Antibody replacements against YhbY

The target is the bacterial ribosome assembly RNA-binding protein YhbY: MDLTGKQRRVLRARAQRLKPLVIVGEAGVGDGVLEEIRRCLAHHQLIKVRVNAADRAQREALIERIRTATDAELIARVGHVATLFRANPKRPPIPLG

The starting antibody Fv, numbered sequentially along each chain: VH: QVQLKQSGPGLVQPSQSLSITCTVSGFSLTGYLIHWVRQSPGKGLEWLGLIYNDEFIQYSPAFISRLSISEDNSKSQVFFKMNSLQADDTAIYFCARDDRWSGIDGMDYWGQGTSVTVSS VL: DIVMTQSQKFMSTTVGDRVSITCKASQNVIFFLAWYQQKPGQSPKLLIYSASNRFTGVPDRFTGSGSGTDFTLTISNMQSEDLADYFCQQDGDDDIITFGGGTKLEIK

Co-folded model of the target and the binder:
Amino acid sequence: MDLTGKQRRVLRARAQRLKPLVIVGEAGVGDGVLEEIRRCLAHHQLIKVRVNAADRAQREALIERIRTATDAELIARVGHVATLFRANPKRPPIPLG
Amino acid sequence: QVQLKQSGPGLVQPSQSLSITCTVSGFSLTGYLIHWVRQSPGKGLEWLGLIYNDEFIQYSPAFISRLSISEDNSKSQVFFKMNSLQADDTAIYFCARDDRWSGIDGMDYWGQGTSVTVSS
Amino acid sequence: DIVMTQSQKFMSTTVGDRVSITCKASQNVIFFLAWYQQKPGQSPKLLIYSASNRFTGVPDRFTGSGSGTDFTLTISNMQSEDLADYFCQQDGDDDIITFGGGTKLEIK
Repeated sequence: MDLTGKQRRVLRARAQRLKPLVIVGEAGVGDGVLEEIRRCLAHHQLIKVRVNAADRAQREALIERIRTATDAELIARVGHVATLFRANPKRPPIPLG
Repeated sequence: QVQLKQSGPGLVQPSQSLSITCTVSGFSLTGYLIHWVRQSPGKGLEWLGLIYNDEFIQYSPAFISRLSISEDNSKSQVFFKMNSLQADDTAIYFCARDDRWSGIDGMDYWGQGTSVTVSS
Repeated sequence: DIVMTQSQKFMSTTVGDRVSITCKASQNVIFFLAWYQQKPGQSPKLLIYSASNRFTGVPDRFTGSGSGTDFTLTISNMQSEDLADYFCQQDGDDDIITFGGGTKLEIK
């Protein structure tokens, strides 16, 4: 489902007080870490992931891999922290405004 | 000052319906999940279902065929109805709030419970 | 359904003891686990959410730990008001919430 600019702003505002639930180390993302991220998205729908990488290019590549592999929307990226969203129709919908 | 107050009959005949009203105060129903959970000596705590904003309702698979949850936000009330009660439905029935979107992953405030006996 | 097992139904204790209550999930629930306290005649009260986060007003002597399938609630410096039933609860399954069978703390 495509998010509107207004909905993205609501999600960014909700994310401000969240802490990262998952930390991705410099070794990258394995299947176990990706599955953990998918489970966190399914449960919370809006999460933060801290991505520790050797440099910015590697960090951006890891974030893109995470986004693609989890089929999530990238709501924000601030420093090492990516904010991801994925609606879960089996759970109560996160308020979008 | 968050409160959930429950009302409803305490004695129900077999095959009849149970209706419980959960009236909330200290918060608006809008934006909060309300769960229903029962407790019996033989089965312990059992989750029955939830409602969110009168538009999203989820029932436990074991109860989906006979359970109905609804709400009236203007009256701050959540309604629980279960049909075709049998003796093993004898339990204490609770409503409980879930403030999930604030980051709390749990049922943070519970009603006082409604003790329900299904007479034989 | 994810079955939550609390293998000890009763635990004997005294004031001042350190008590550990265990909870095992039949499937990986990551950290989507809560702990509740229930005293006789009362409704459950939330103690711990997300495996290790104390709910507002819960004393520091209550500590939740674990992830995946194995979880522990630890009560350090046990107090008389801590004598109660304790239940774990998983919310890692999209279809159903399930509870452990409970652990009752009793006076030794």

All structures and effects on binding described here are computed predictions, not measurements.

Trial 1. Is VL Asp94Glu predicted to improve binding, or to be a liability? Prediction: a liability. In CDR-L3, Asp94 hydrogen-bonds to target Asn88, lies against Lys90 and forms a salt bridge with Arg91. Glutamate keeps the charge, yet the variant has no reliable placement on the target. Its extra length may put the carboxylate out of position.

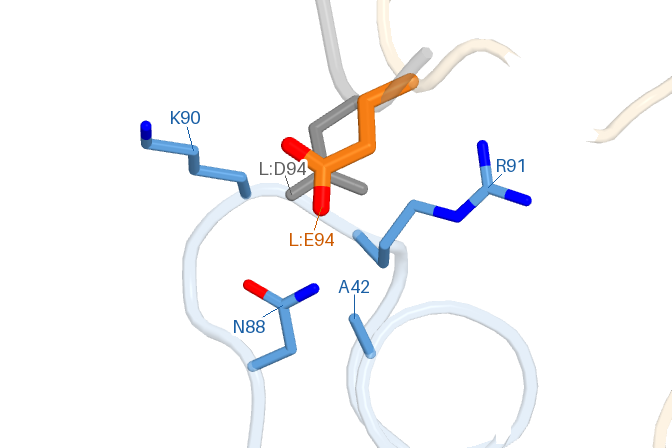
VL Asp94Glu near target Asn88, Lys90 and Arg91, with the old side chain gray, the new one orange and target residues blue. Throughout, dashed lines are the polar contacts of just the one model drawn; some don't hold up in repeat predictions, and the text doesn't count them.

Trial 2. Is VH Tyr52Glu + VL Phe31Leu modelled as a stronger or weaker binder than the current lead? Prediction: much weaker. VH Tyr52, in CDR-H2, rests on target Pro92 and Pro93, while VL Phe31, in CDR-L1, covers target Leu21 and Cys40. The variant's orientation is uncertain. Glutamate seems a poor partner for nonpolar prolines, but either replacement could be responsible.

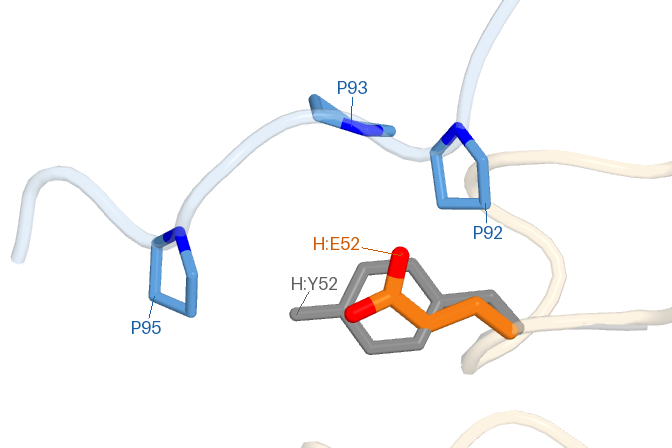
VH Tyr52Glu beside target Pro92 and Pro93, overlaid on the earlier design's pose.

Trial 3. Should VH Trp101Asn + VL Gly92Trp outperform the current lead? Prediction: no, it underperforms badly. VH Trp101, in CDR-H3, spans target Pro92 through Pro95, whereas VL Gly92, in CDR-L3, only grazes target Arg39 and Arg91. No dependable complex emerges. Lost ring surface at one site and added bulk at the other are both plausible causes.

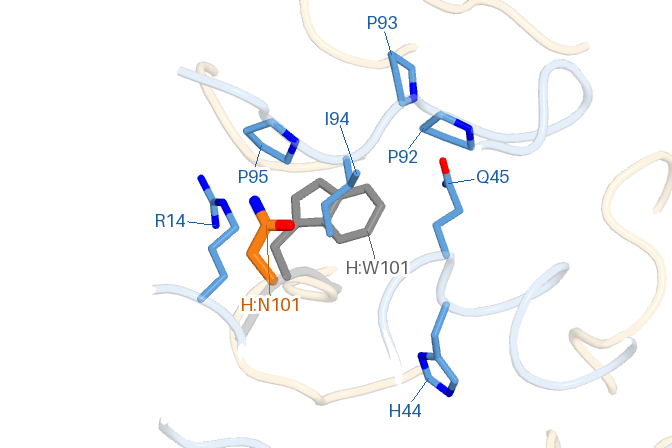
VH Trp101Asn near target Pro92 through Pro95, overlaid on the earlier design's pose.

Trial 4. Is VL Gly92Gln a predicted improvement over the current lead? Prediction: no, a large step backward. This replacement alone leaves the binding geometry unresolved, although glycine scarcely meets the target. The loop may need glycine's backbone freedom, or may lack room for a large side chain.

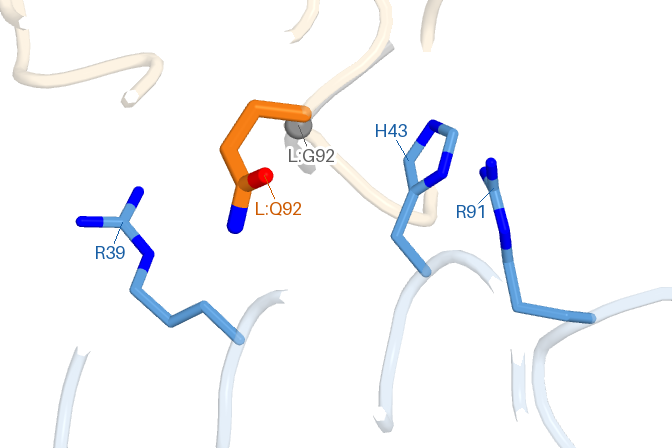
VL Gly92Gln with target Arg39, His43 and Arg91.

Trial 5. If we make VH Arg100Tyr, do we lose predicted affinity? Prediction: no, we gain it. Arg100, in CDR-H3, holds a positive charge close to target Arg91. Tyrosine removes that likely repulsion, packs against target His43, His44 and Pro92, and hydrogen-bonds to Gln45 and the backbone of both histidines. Meanwhile, VH Trp101 trades target Pro92 and Pro93 for Gln45. This variant becomes the current lead.

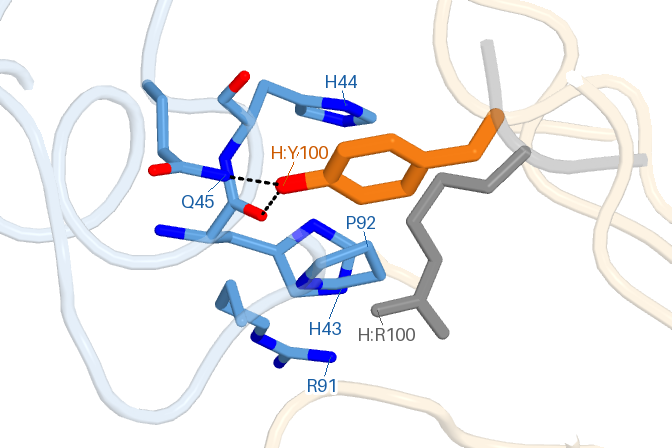
VH Arg100Tyr among target His43, His44, Gln45, Arg91 and Pro92.

Trial 6. Is VL Phe32Ala expected to help binding or hinder it? Prediction: it is a serious liability. This CDR-L1 ring sits against Cys40, His43 and His44 on a target helix. With alanine, the antibody finds no convincing position, probably because a methyl group cannot cover the same surface.

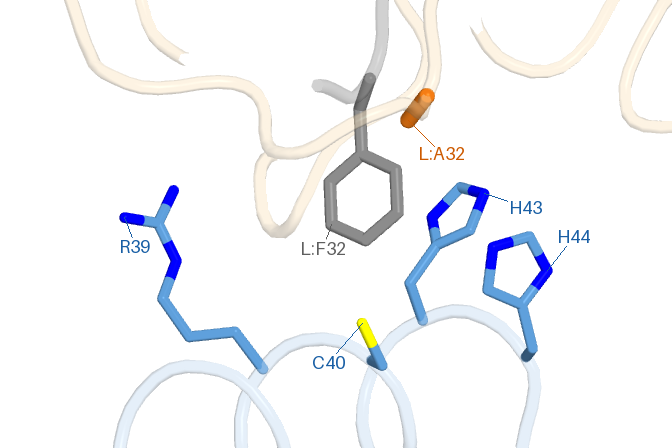
VL Phe32Ala facing target Cys40, His43 and His44.

Trial 7. Does VH Leu33Ala + VH Tyr52Thr + VL Asp93Trp model as stronger or weaker than the current lead? Prediction: far weaker. VH Leu33, in CDR-H1, and VH Tyr52 both contact target Pro92, while VL Asp93, in CDR-L3, just brushes target Arg91. The variant cannot be placed with confidence. Shrinking the VH side chains may uncover the proline, though the new tryptophan could also interfere.

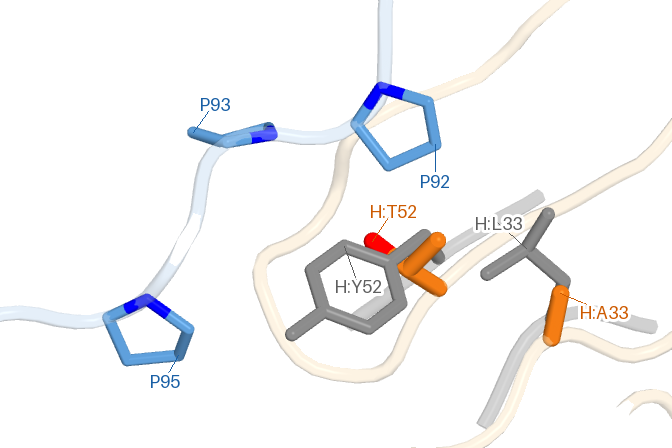
VH Tyr52Thr + VH Leu33Ala near target Pro92, Pro93 and Pro95.

Trial 8. Is VH Trp101Phe predicted to outperform the current lead? Prediction: yes, it outperforms. Tryptophan now touches target Gln45 and Ile94, whereas phenylalanine lies along Pro92, Pro93, Ile94 and Pro95. The smaller ring apparently fits this nonpolar stretch better with VH Tyr100 next door. VH Asp105 also gains a hydrogen bond to target His44, while VH Tyr100 loses its bond to that residue's backbone. The replacement is carried forward.

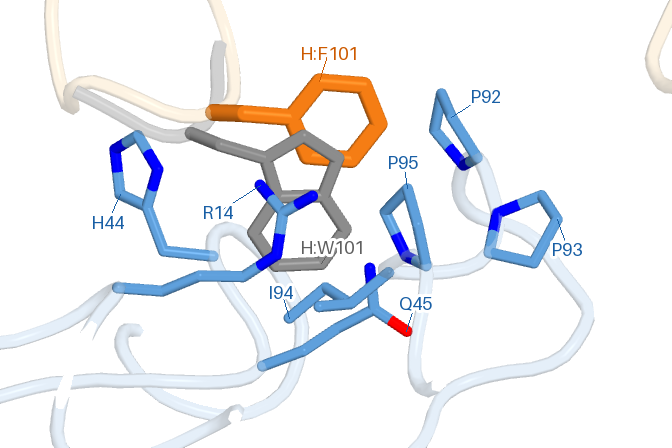
VH Trp101Phe with target Gln45 and Pro92 through Pro95.

Trial 9. Is VH Leu33Ile + VH Phe56Tyr + VL Phe31Tyr expected to improve on the current lead? Prediction: no, it is a step backward. VH Ile33 still meets target Pro92. In CDR-H2, VH Tyr56 adds hydrogen bonds to the backbone of target Lys90 and Arg91 but stops packing against Lys90. VL Tyr31 keeps target Cys40 and loses Leu21. The lost packing may outweigh the new polar contacts, though no replacement is tested alone.

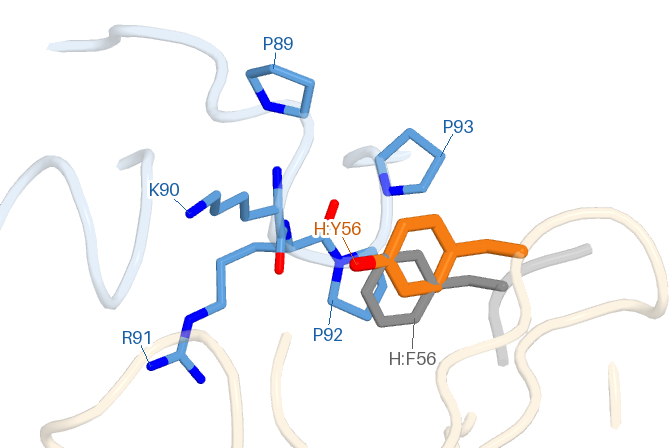
VH Phe56Tyr alongside target Lys90, Arg91, Pro92 and Pro93.

Trial 10. Does VH Phe101Asn + VL Phe31Tyr cost us predicted affinity? Prediction: yes, it falls steeply. The rings that cover target Pro92 through Pro95 and target Leu21 and Cys40 both change, and the arrangement becomes uncertain. VL Tyr31 allowed a defined complex in trial 9, so suspicion falls on the small, polar asparagine, without proof.

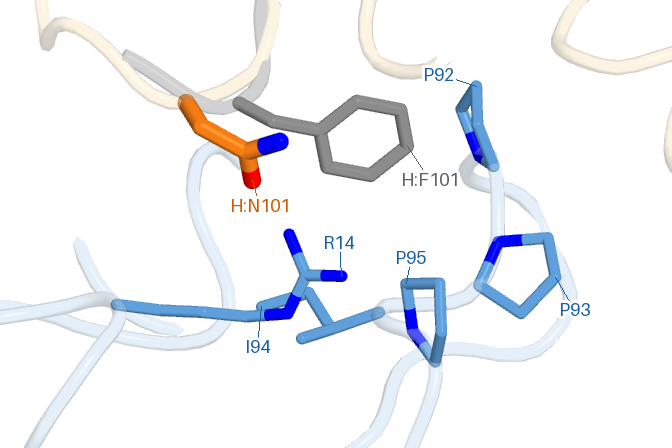
VH Phe101Asn near target Pro92 through Pro95.

Trial 11. Is VH Tyr100Lys modelled as an improvement or a liability? Prediction: a major liability. Lysine gives up tyrosine's hydrogen bonds and packing around target His43, His44, Gln45 and Pro92, and returns a positive charge to the vicinity of Arg91. Together with trial 5, this suggests that the site prefers a neutral ring to a cation.

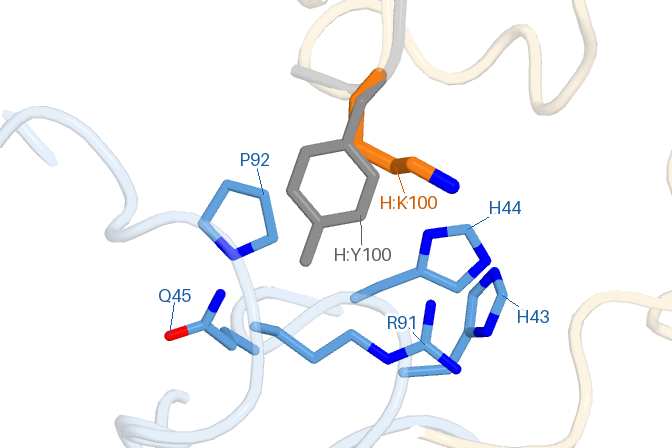
VH Tyr100Lys among target His43, His44, Gln45 and Arg91.

Trial 12. Should VH Tyr100Leu + VH Gly103Gln + VL Ile30Val bind more strongly or more weakly than the current lead? Prediction: much more weakly. Leucine lacks tyrosine's ring and hydroxyl, glutamine adds bulk where CDR-H3 skims target Leu18 and His44, and valine shortens a CDR-L1 contact with target Glu36 and Arg39. Without a trustworthy structure, these effects cannot be separated.

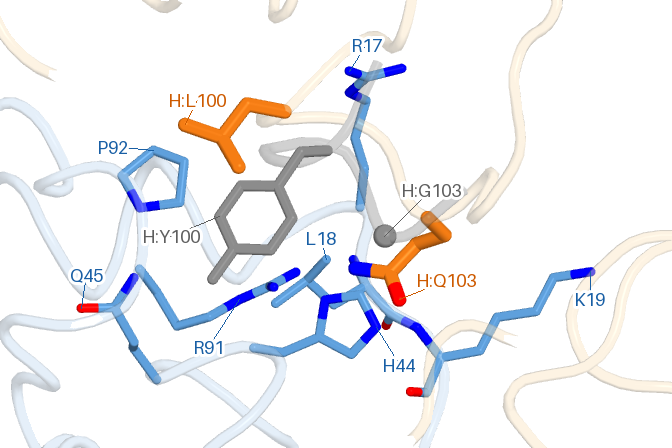
VH Tyr100Leu + VH Gly103Gln near target Leu18, His44 and Gln45, overlaid on the earlier design's pose.

Trial 13. Does VH Asp105His outperform the current lead in predicted binding? Prediction: no, they perform about alike. In CDR-H3, aspartate hydrogen-bonds to target His44. Histidine bonds to His43 instead and nestles against both target histidines. The exchange seems roughly even, suggesting that a negative charge is optional here. The current lead keeps Asp105.

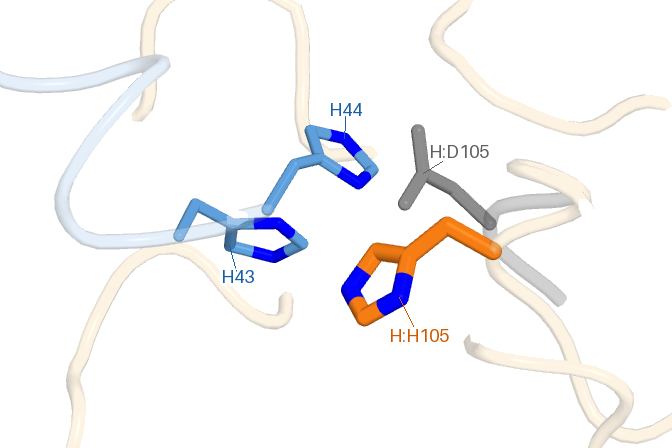
VH Asp105His beside target His43 and His44.

Trial 14. Is VL Ile30Val + VL Phe31Trp + VL Phe32Ile a predicted improvement over the current lead? Prediction: no, a long step backward. These neighbors together cover target Leu21 and the helix face from Glu36 to His44. Resizing them all yields no credible binding mode. Losing the VL Phe32 ring echoes trial 6, but the other replacements may contribute.

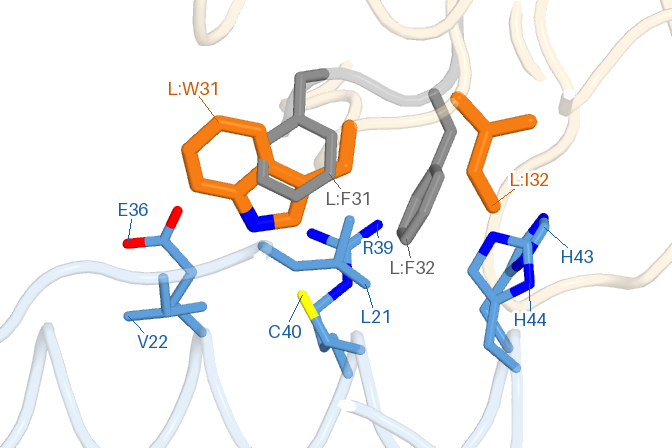
VL Phe31Trp + VL Phe32Ile near target Leu21, Cys40, His43 and His44, overlaid on the earlier design's pose.

Trial 15. If we make VH Gln58Lys + VL Ile30Leu, does predicted affinity drop? Prediction: no, it rises. VH Gln58, in CDR-H2, has no consistent target contact, but lysine reaches the backbone of target Lys90 with a hydrogen bond. VL Leu30 preserves the packing against target Glu36 and Arg39. Salt bridges also form from VL Asp94 to target Arg91 and from VL Asp95 to target Lys90. Neither replacement can claim sole credit, and both enter the current lead.

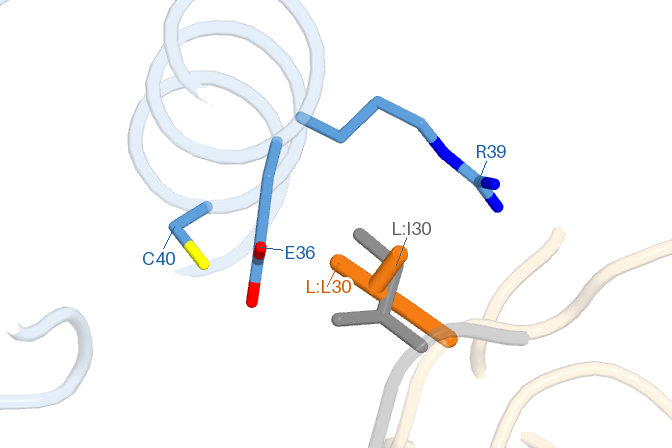
VL Ile30Leu against target Glu36, Arg39 and Cys40.

Trial 16. Is VH Phe101Leu expected to improve binding or impair it? Prediction: it is a liability. Leucine retains target Ile94 and Pro95 but lets go of Pro92 and Pro93. Nonpolar character alone seems insufficient, since phenylalanine's flat ring covers the stretch more fully than either leucine or, beside VH Tyr100, tryptophan.

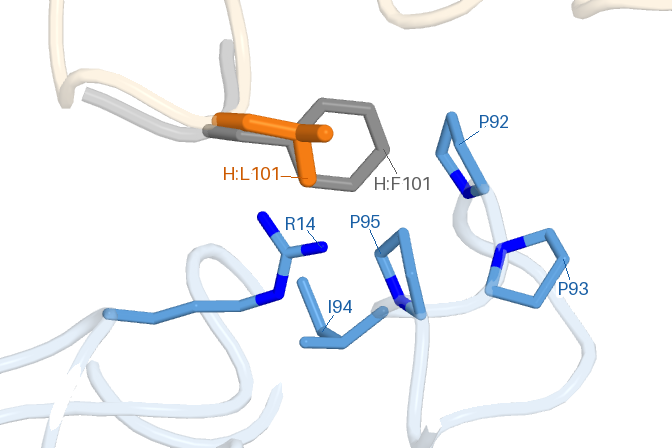
VH Phe101Leu along target Pro92 through Pro95.

Trial 17. Is VH Gly31Glu + VH Glu55Gln + VL Asp94Leu modelled as stronger or weaker than the current lead? Prediction: stronger. VH Glu31, in CDR-H1, forms a salt bridge with target Arg14, where glycine had no lasting contact. VH position 55, in CDR-H2, makes no stable contact before or after. VL Leu94 exchanges aspartate's contacts with target Lys90 and Arg91 for packing against Ala42 and His43. The gain belongs to the combination and comes despite VH Lys58 now lying near the like-charged target Arg91. All three replacements are kept.

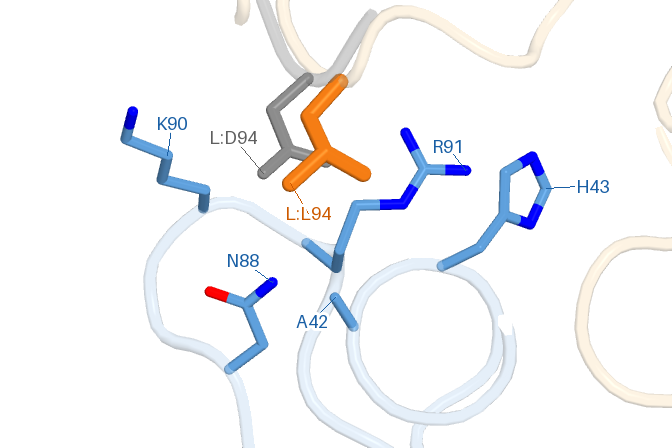
VL Asp94Leu with target Ala42, His43, Lys90 and Arg91.

The trial 17 variant is the best design overall, with a confidently modelled interface and far better predicted binding than the start: VH: QVQLKQSGPGLVQPSQSLSITCTVSGFSLTEYLIHWVRQSPGKGLEWLGLIYNDQFIKYSPAFISRLSISEDNSKSQVFFKMNSLQADDTAIYFCARDDYFSGIDGMDYWGQGTSVTVSS VL: DIVMTQSQKFMSTTVGDRVSITCKASQNVLFFLAWYQQKPGQSPKLLIYSASNRFTGVPDRFTGSGSGTDFTLTISNMQSEDLADYFCQQDGDLDIITFGGGTKLEIK

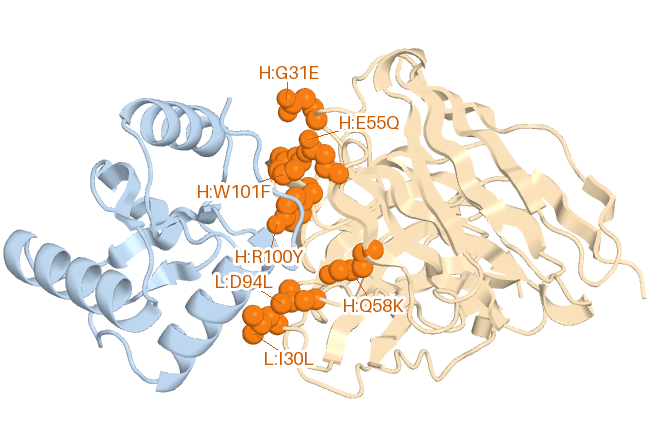
The whole final complex, with the target pale blue, the binder pale orange and side chains that differ from the start as orange spheres.

What does YhbY want from a binder? The predictions favor aromatic cover for its Lys90 to Pro95 loop, supplied by VH Tyr52, Phe56 and Phe101, with support from VH Leu33. Between that loop and target His43, His44 and Gln45, they favor VH Tyr100, a neutral ring that can hydrogen-bond. Target Leu21 and the Glu36 to His44 helix suit nonpolar side chains at VL 30 to 32, with the clearest evidence for Phe32. VL Asp91 pairs with target Arg91, and VH 105 accepts aspartate or histidine. VH Glu31, VH Lys58, VL Leu30 and VL Leu94 are supported only in combinations.

The predictions argue against a positive charge at VH 100, an aliphatic or small polar side chain at VH 101, loss of the ring at VL 32 and bulk at VL Gly92. They also disfavor glutamate at VL 94, so matching the target's positive charge is not enough without a suitable shape.